Side-chain swaps in an antibody Fv against a DPANN ferredoxin

The surface this antibody covered on its target, a ferredoxin from the DPANN group, consisted of cysteine-bearing loops and the alanine-rich helices beside them. The structures and binding effects described here were all predicted computationally, and none was measured in a laboratory.

Target sequence: MTIKIQHDRPNCIGCAACAAVAPEFWSMHEDGKSDLKNAKPAANGGTELEIEEKDFELNKSAAEACPVNVIRVFKNGEKIV

Starting Fv: VH: QVQLQESGPGLVKPSQTLSLTCTVSGGSDSASKYSYSWIRQPPGKGLEWIGVIFNRRVALYSPSLKSRVSISWDTSKNQFSLKLSSVTPADTAVYYCARAARLNGVKTIDYWGQGTMVTVSS VL: QSALTQPPSVSGTPGQSVTISCAGANNDVGLLNYVSWYQQLPGTAPKLMIYKVSNRPSGIPDRFSGSKSGNTASLTISGLQAEDEADYYCASPGRGNSLVFGTGTKLTVL

This is the structural model for those sequences.
């Protein structure tokens, strides 16, 4: 079971909804965009993080809160959000 | 075609809690696709977003109203509710419920209720 | 909390084109990439006219168009008709878990 978050950080607008929903995983950076904590660099200037199953629903909600769809959550390679 | 209908008392006394419900009927109701908002408009003034609920239980609120507002969902009635505590005459407005869908990746309000006038007066 | 600034009023005559502007308060042109426009006829709820700058939902006439340049989004109504007389609001996702509406523009058809 592989659960992955991808954050298209370059296109983040800084609404802070993800940090409000899931502060354990998301915080606001000084440049006004959000950061996915402990994430590794990914393609196109984004970041990604593998998470445990227990944290899936929380980060699914964080992704759904994003008004511009820059947070994606995958379960076994299938895009859920 | 989705329909949204606001209901609740039209007159509320200062210091009381304003309580409204929005009944969602018709159309597809996938919790993962849509979110539901309350928006208000004081007489002769502009639109003000109050808050949103999605996944039938995750709510986010306008920072200016956050301390006084709650939004909740009742799955058995397919309704969501607004409670705004400690109201003053400044809370007098038409209150709209609304649905948002992702259109080309962006959350966008695509349907509005007809609105219900709430007057806060002693 | 940012506001989107719109002119309080614009006017035109039938058949003309009018443009309503929506300007961000900050120098963040990225927020205007997601602007939507709503028409509010007198005594009615708002109706979605344009989303994500320039997209029209099904059923919206192509005489309504949207654009963006710099820190300003615009709604253009060509072939102005009497039924276009209404209040118009832009909206954008905002900081702090908010949806930000513009200040509103009253369009008068003379």
């Amino acid at each position: 079971m592989t659960i992955k978050i991808q954050h298209d950080r370059p296109n983040c607008i800084g609404c802070a909804a993800c940090a409000a929903v899931a502060p354990e995983f998301w915080s606001m950076h000084e440049d006004g965009k959000s950061d996915l904590k402990n994430a590794k660099p990914a393609a196109n200037g984004g970041t990604e993080l593998e998470i445990e199953e227990k944290d899936f629903e929380l980060n699914k909600s964080a992704a759904e809160a994003c008004p511009v769809n820059v947070i994606r959550v995958f379960k076994n390679g299938e895009k859920i959000v | 075609q989705v329909q949204l209908q606001e209901s609740g008392p039209g007159l509320v006394k200062p210091s009381q809690t304003l309580s409204l419900t929005c009944t969602v009927s018709g159309g597809s109701d996938s919790a993962s696709k849509y979110s539901y908002s309350w928006i208000r408009q004081p007489p002769g003034k502009g639109l003000e977003w109050i808050g949103v609920i999605f996944n039938r239980r995750v709510a986010l609120y306008s920072p200016s109203l956050k301390s006084r507002v709650s939004i909740s969902w009742d799955t058995s009635k397919n309704q969501f509710s607004l409670k705004l505590s400690s109201v003053t005459p400044a809370d007098t407005a038409v209150y709209y419920c609304a649905r948002a869908a992702r259109l080309n990746g962006v959350k966008t309000i695509d349907y509005w209720g007809q609105g219900t006038m709430v007057t806060v007066s002693s | 909390q940012s506001a989107l600034t719109q002119p309080p009023s614009v006017s035109g005559t039938p058949g003309q084109s009018v443009t309503i502007s929506c300007a961000g308060a900050n120098n963040d042109v990225g927020l205007l990439n997601y602007v939507s426009w709503y028409q509010q006829l007198p005594g009615t709820a708002p109706k979605l006219m344009i989303y994500k700058v320039s997209n029209r939902p099904s059923g919206i006439p192509d005489r309504f168009s949207g654009s963006k340049s710099g820190n300003t989004a615009s709604l253009t109504i060509s072939g102005l008709q009497a039924e276009d007389e209404a209040d118009y609001y832009c909206a954008s996702p905002g900081r702090g878990n908010s949806l930000v509406f513009g200040t509103g523009t009253k369009l008068t058809v003379l």

Numbering is sequential along each chain, with no antibody scheme applied. Binder residues are labelled VH or VL. At the start, VH CDR2 lay against the target's helices, VH CDR3 hydrogen-bonded to the backbone around target Glu64 and Pro67, and the VL loops gathered around target Ile13. Each candidate was made from the best design so far, the parent sequence, and compared with it.

With VL Tyr34 to Asp, the binder was predicted to hold the target far less firmly. This CDR1 tyrosine had rested against target Ile13 and Val68, and the candidate had no reliable binding pose. A short, charged side chain was probably a poor replacement for a ring beside those hydrophobic residues. The parent sequence stayed.

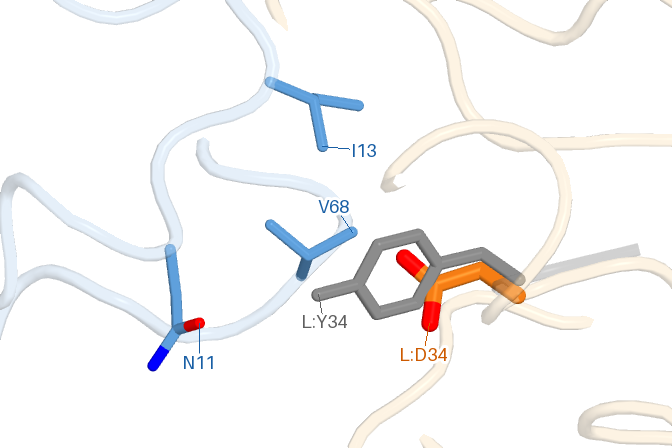
VL Tyr34 (gray) to Asp (orange), laid onto the parent's pose, with target Asn11, Ile13 and Val68 in blue. Throughout, dashed lines are the polar contacts of just the one model drawn; some don't hold up in repeat predictions, and the text doesn't count them.

The binder was next changed by VH Ser32 to Gly and VH Val106 to Arg, and what followed was a large predicted impairment. The CDR1 serine had only grazed target Glu64, and the CDR3 valine target Pro67. No dependable pose emerged, so contacts could not explain the loss, though extra flexibility or a bulky charge may have contributed. Both swaps were dropped.

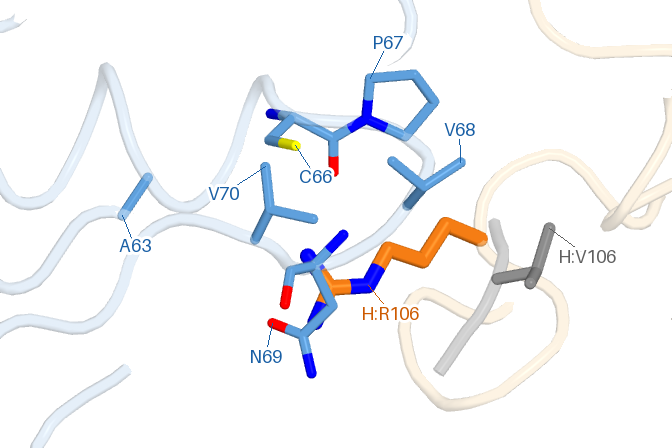
VH Val106 to Arg, laid onto the parent's pose, with target Pro67, Val68 and Asn69.

All told, the candidate with VH Leu60 to Tyr and VH Gly105 to Lys was computed to bind much more weakly, and was discarded. The CDR2 leucine had sat against target Ala17, while the CDR3 glycine skimmed target Pro67, Val68 and Asn69. The new pose was uncertain. Either larger residue could have crowded the interface.

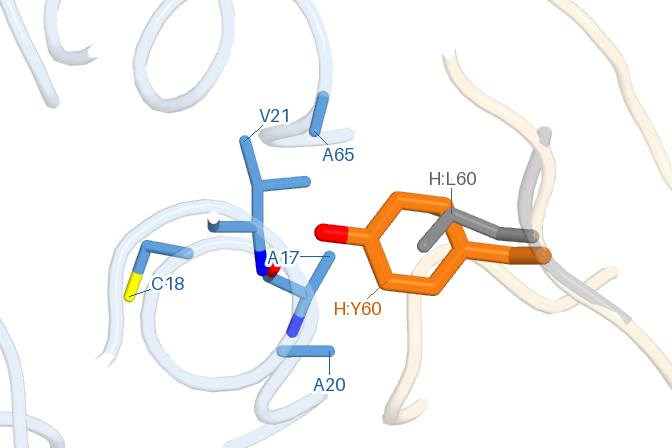
VH Leu60 to Tyr, laid onto the parent's pose, with target Ala17, Ala20 and Val21.

My reading of the prediction was that VL Tyr34 to Phe with VL Ser98 to Pro strengthened binding. Phenylalanine kept the contacts with target Ile13 and Val68 while shedding a polar hydroxyl. In CDR3, the serine had made no lasting contact, whereas proline brushed target Cys15, Ala17 and Pro67 and may have stiffened the loop. Neither swap could be credited alone, and both entered the parent sequence.

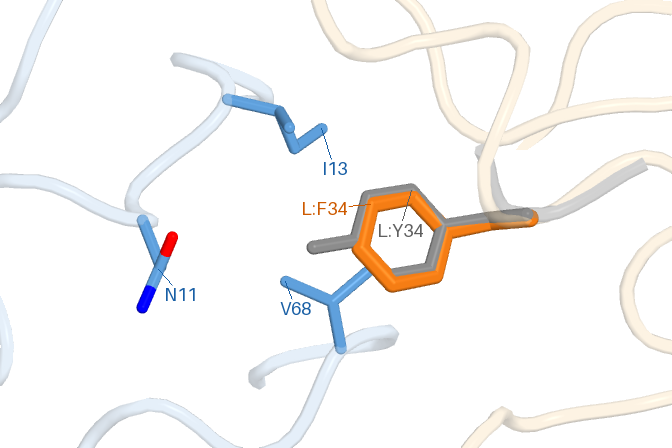
VL Tyr34 to Phe, with target Asn11, Ile13 and Val68.

With VL Gly30 to Glu, the modelled binder appeared to bind about as tightly as before. Either residue at this CDR1 position only grazed target Ile13. VL Phe34 lost its packing against that isoleucine, and VL Arg95 lost a hydrogen bond to the backbone of target Asp31, without evident net cost. The swap was not kept.

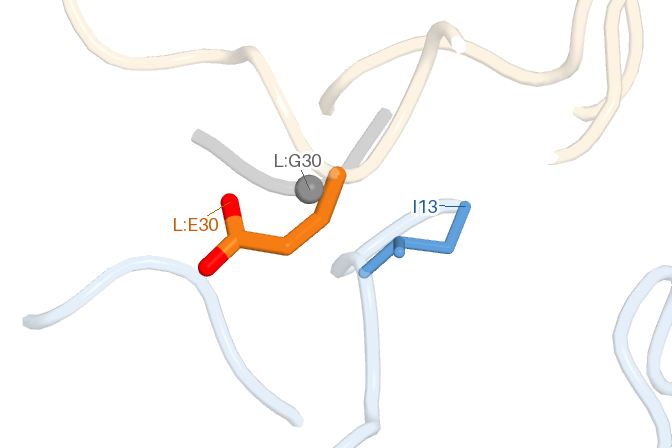
VL Gly30 to Glu, with target Ile13.

With VH Val58 to Ile and VH Gly105 to Asp, the binder held the target far less firmly in the prediction, and no trustworthy pose was found. The CDR2 valine had leaned on target Val21. Replacing VH Gly105 had again accompanied a large loss, suggesting little room beside target Pro67 through Asn69, although a second swap was present each time. The parent sequence stood.

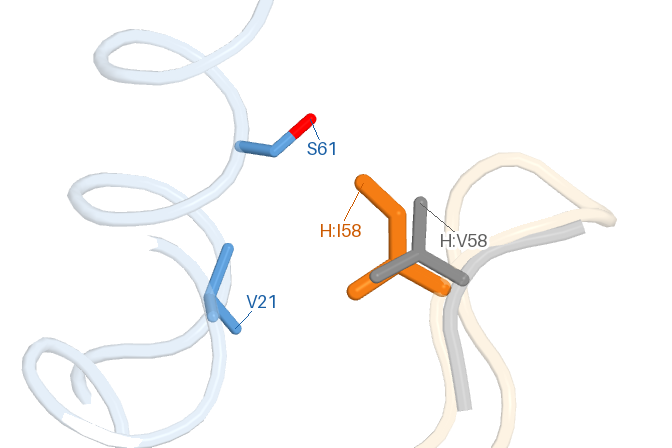
VH Val58 to Ile, laid onto the parent's pose, with target Val21 and Ser61.

The binder was then changed by VH Phe54 to Asp, with essentially no net effect on predicted binding. The CDR2 ring had covered target Ser61, Glu64 and Ala65, whereas aspartate scarcely reached the latter two. Apparently that packing contributed little in this parent sequence, which was retained.

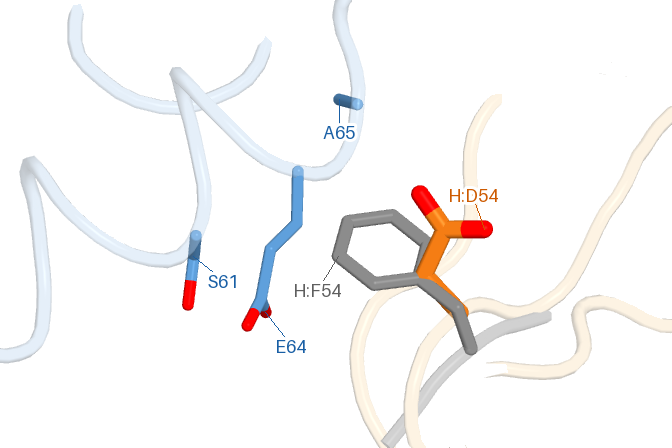
VH Phe54 to Asp, with target Ser61, Glu64 and Ala65.

Overall, the candidate with VH Leu60 to Phe and VL Pro93 to Asn was expected to bind far more weakly. The leucine had contacted target Ala17 and Val21, and the CDR3 proline had nestled against target Ile13 and Pro67. The candidate could not be placed with confidence and was dropped. A rigid ring may have fitted the helix poorly, or asparagine may have loosened a hydrophobic contact.

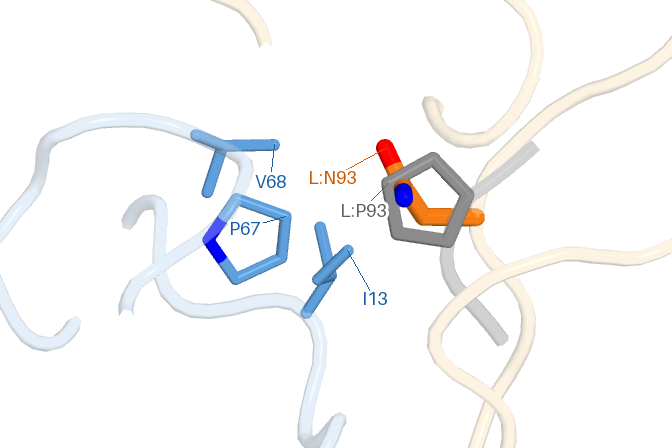
VL Pro93 to Asn, with target Ile13, Pro67 and Val68.

My guess from the modelling was that VH Val106 to Tyr with VL Asn97 to Tyr strengthened binding. Where valine had grazed target Pro67, VH Tyr106 lay against target Val68 and Asn69. VL Tyr97, in CDR3, only brushed target Cys15, giving up a hydrogen bond between their backbones.

Elsewhere, VH Ser32 gained packing against target Ser61, VH Phe54 reached target Ala17, and VH Arg57 hydrogen-bonded to the backbone of target Val21. VH Leu60 loosened from target Ala17, while VH Arg102 lost its bond to the target Glu64 backbone and its packing against target Asn69. The gain may therefore have reflected a broader resettling. Both swaps were carried forward.

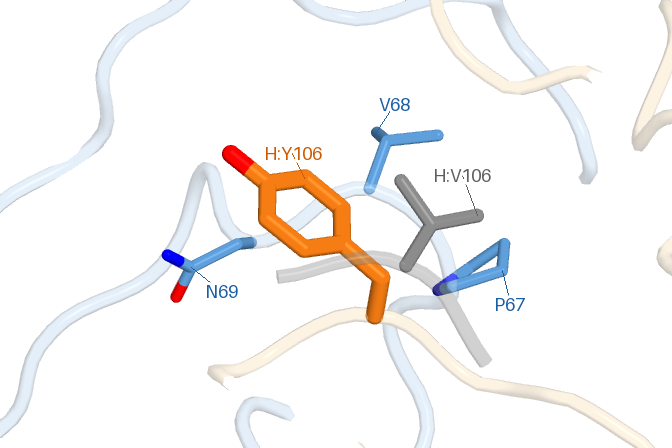
VH Val106 to Tyr, with target Pro67, Val68 and Asn69.

With VH Tyr106 to Phe and VL Arg95 to Tyr, the modelled binder appeared to bind less tightly. Phenylalanine kept target Val68 but lost target Asn69. In CDR3, VL Tyr95 settled against target Gly14 and Gly32, replacing arginine's glancing contacts. Also gone were the hydrogen bond from VH Arg102 to target Asn69 and the packing of VH Ser32 and VL Phe34 against target Ser61 and Ile13, respectively. The missing hydroxyl may have suited the polar asparagine, but neither swap was isolated. Neither was kept.

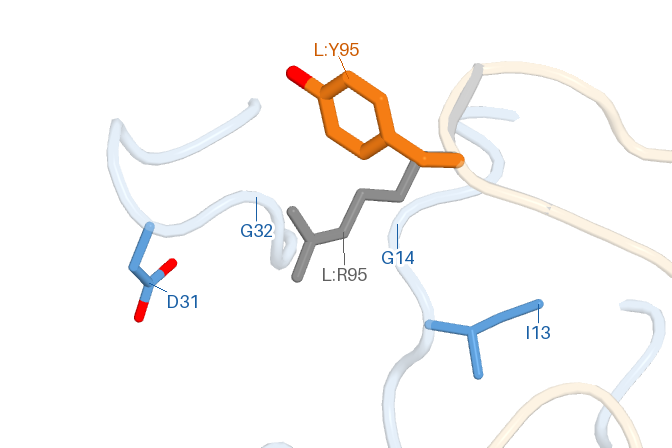
VL Arg95 to Tyr, with target Ile13, Gly14, Asp31 and Gly32.

With VH Phe54 to Asp and VL Phe34 to Ser, the binder was predicted to hold the target less firmly. The VH ring had by now covered target Ala17, Val21 and Ala65, while aspartate merely skimmed target Glu64 and Ala65. Serine lost target Ile13 and hardly reached target Val68. VH Ser32 and VH Asn55 also lost contacts, though VH Leu60 and VH Arg102 regained some. The earlier tolerance of aspartate cast suspicion on serine, but the VH ring had since changed partners. The candidate was set aside.

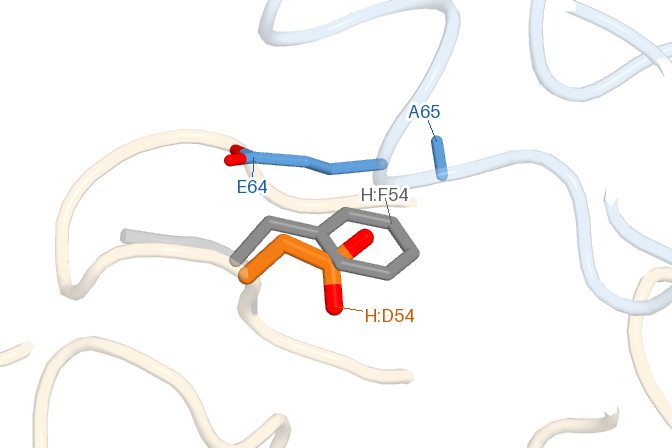
VH Phe54 to Asp, with the parent laid onto the new pose, showing target Glu64 and Ala65.

The current parent sequence was changed by VL Gly30 to Glu, and no appreciable effect on computed binding followed. Neither residue made lasting contact with the target, so the added charge probably faced solvent. Glycine stayed.

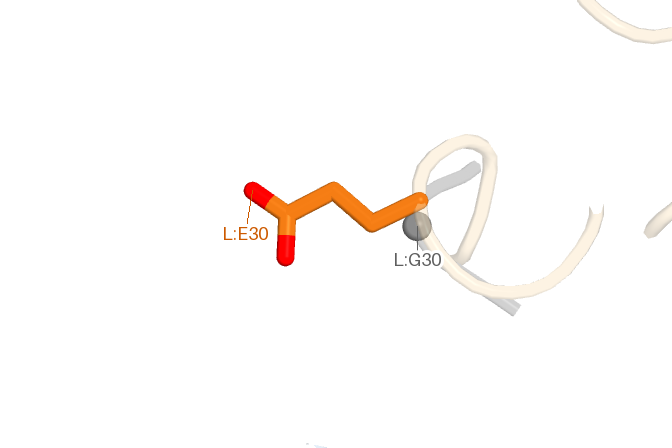
VL Gly30 to Glu, with no target residue near enough to draw.

All told, the candidate with VH Asn104 to Leu and VL Gly94 to Tyr was predicted to bind much more weakly. Both CDR3 residues had made light contact, the asparagine with target Asn69 and the glycine with target Ile13, Gly14 and Cys15. Tyrosine may have been too large for that space, but without a credible pose the cause remained open. Both swaps were dropped.

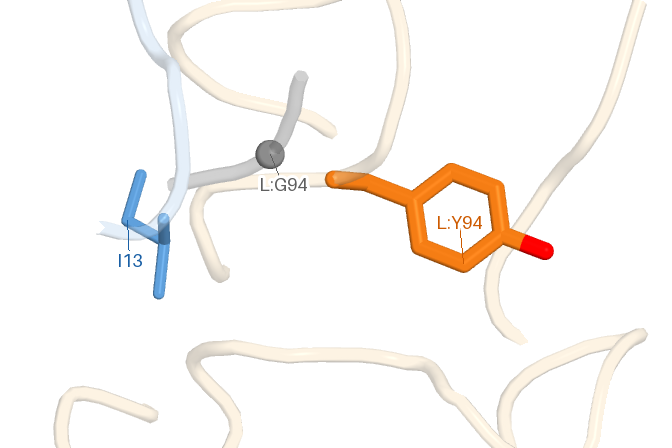
VL Gly94 to Tyr, laid onto the parent's pose, with target Ile13.

My reading was that VL Tyr97 to Val weakened predicted binding. Valine restored the backbone hydrogen bond to target Cys15, which tyrosine had only brushed, while VH Ser32 lost its packing against target Ser61. The local contacts did not explain the outcome, and tyrosine may have acted indirectly on how the Fv sat. It was retained.

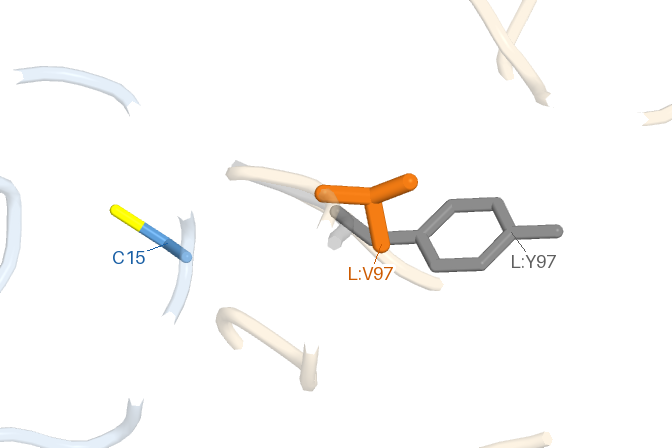
VL Tyr97 to Val, with target Cys15.

With VH Leu60 to Met, the modelled binder appeared to bind more tightly. Leucine had been only skimming target Cys15, Ala16 and Ala17, whereas methionine lay across target Ala16, Ala17 and Ala20. Its longer, unbranched side chain probably followed this shallow, methyl-lined surface more closely. The swap joined the parent sequence.

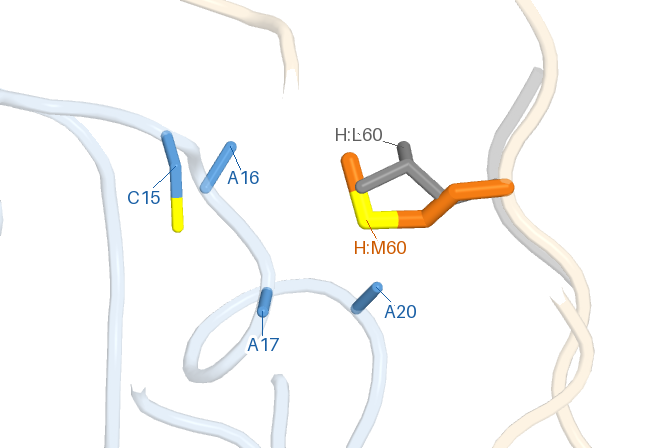
VH Leu60 to Met, with target Cys15, Ala16, Ala17 and Ala20.

That candidate was the best overall, with far better predicted binding than the start. It carried VH Leu60 to Met, VH Val106 to Tyr, VL Tyr34 to Phe, VL Asn97 to Tyr and VL Ser98 to Pro.

Final Fv: VH: QVQLQESGPGLVKPSQTLSLTCTVSGGSDSASKYSYSWIRQPPGKGLEWIGVIFNRRVAMYSPSLKSRVSISWDTSKNQFSLKLSSVTPADTAVYYCARAARLNGYKTIDYWGQGTMVTVSS VL: QSALTQPPSVSGTPGQSVTISCAGANNDVGLLNFVSWYQQLPGTAPKLMIYKVSNRPSGIPDRFSGSKSGNTASLTISGLQAEDEADYYCASPGRGYPLVFGTGTKLTVL

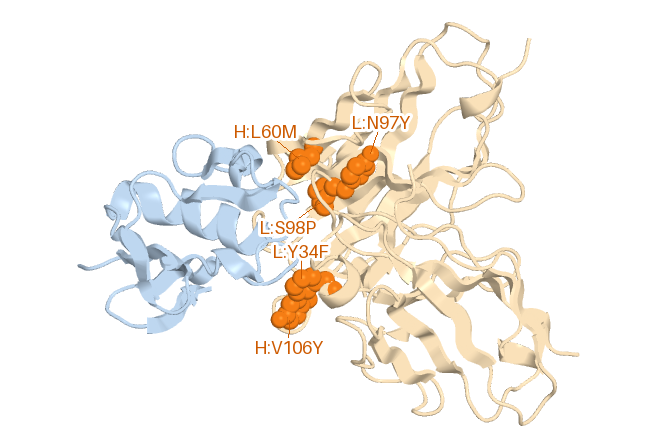
The whole final complex, with the target pale blue, the binder pale orange and side chains that differ from the start as orange spheres.

Against this target, the predictions favored hydrophobic cover combined with hydrogen bonds to exposed backbone. VL Phe34 and VL Pro93 supplied nonpolar rings for target Ile13, Pro67 and Val68, and VH Tyr106 offered a ring with a polar tip to target Val68 and Asn69. The helical surface around target Ala17 suited a flexible methionine at VH 60, alongside VH Val58 and VH Phe54, although the latter was dispensable in an earlier parent sequence. Long hydrogen-bond donors at VH Arg57, VH Arg102 and VH Lys107 reached the target's backbone, and VH Ser32 bonded to target Glu64. VH Gly105 and VL Gly96 paired their backbones with target Asn69 and Gly14, respectively. Tyrosine was preferred to valine at VL 97, and proline at VL 98 came with a gain.

The predictions argued against small polar residues at VL 34 and showed no benefit from glutamate at VL 30. More tentatively, since these swaps came only in pairs, they disfavored aromatic rings at VH 60, arginine at VH 106, losing VL Pro93, and adding side chains at VH Gly105 or VL Gly94, where the loops passed close to the target.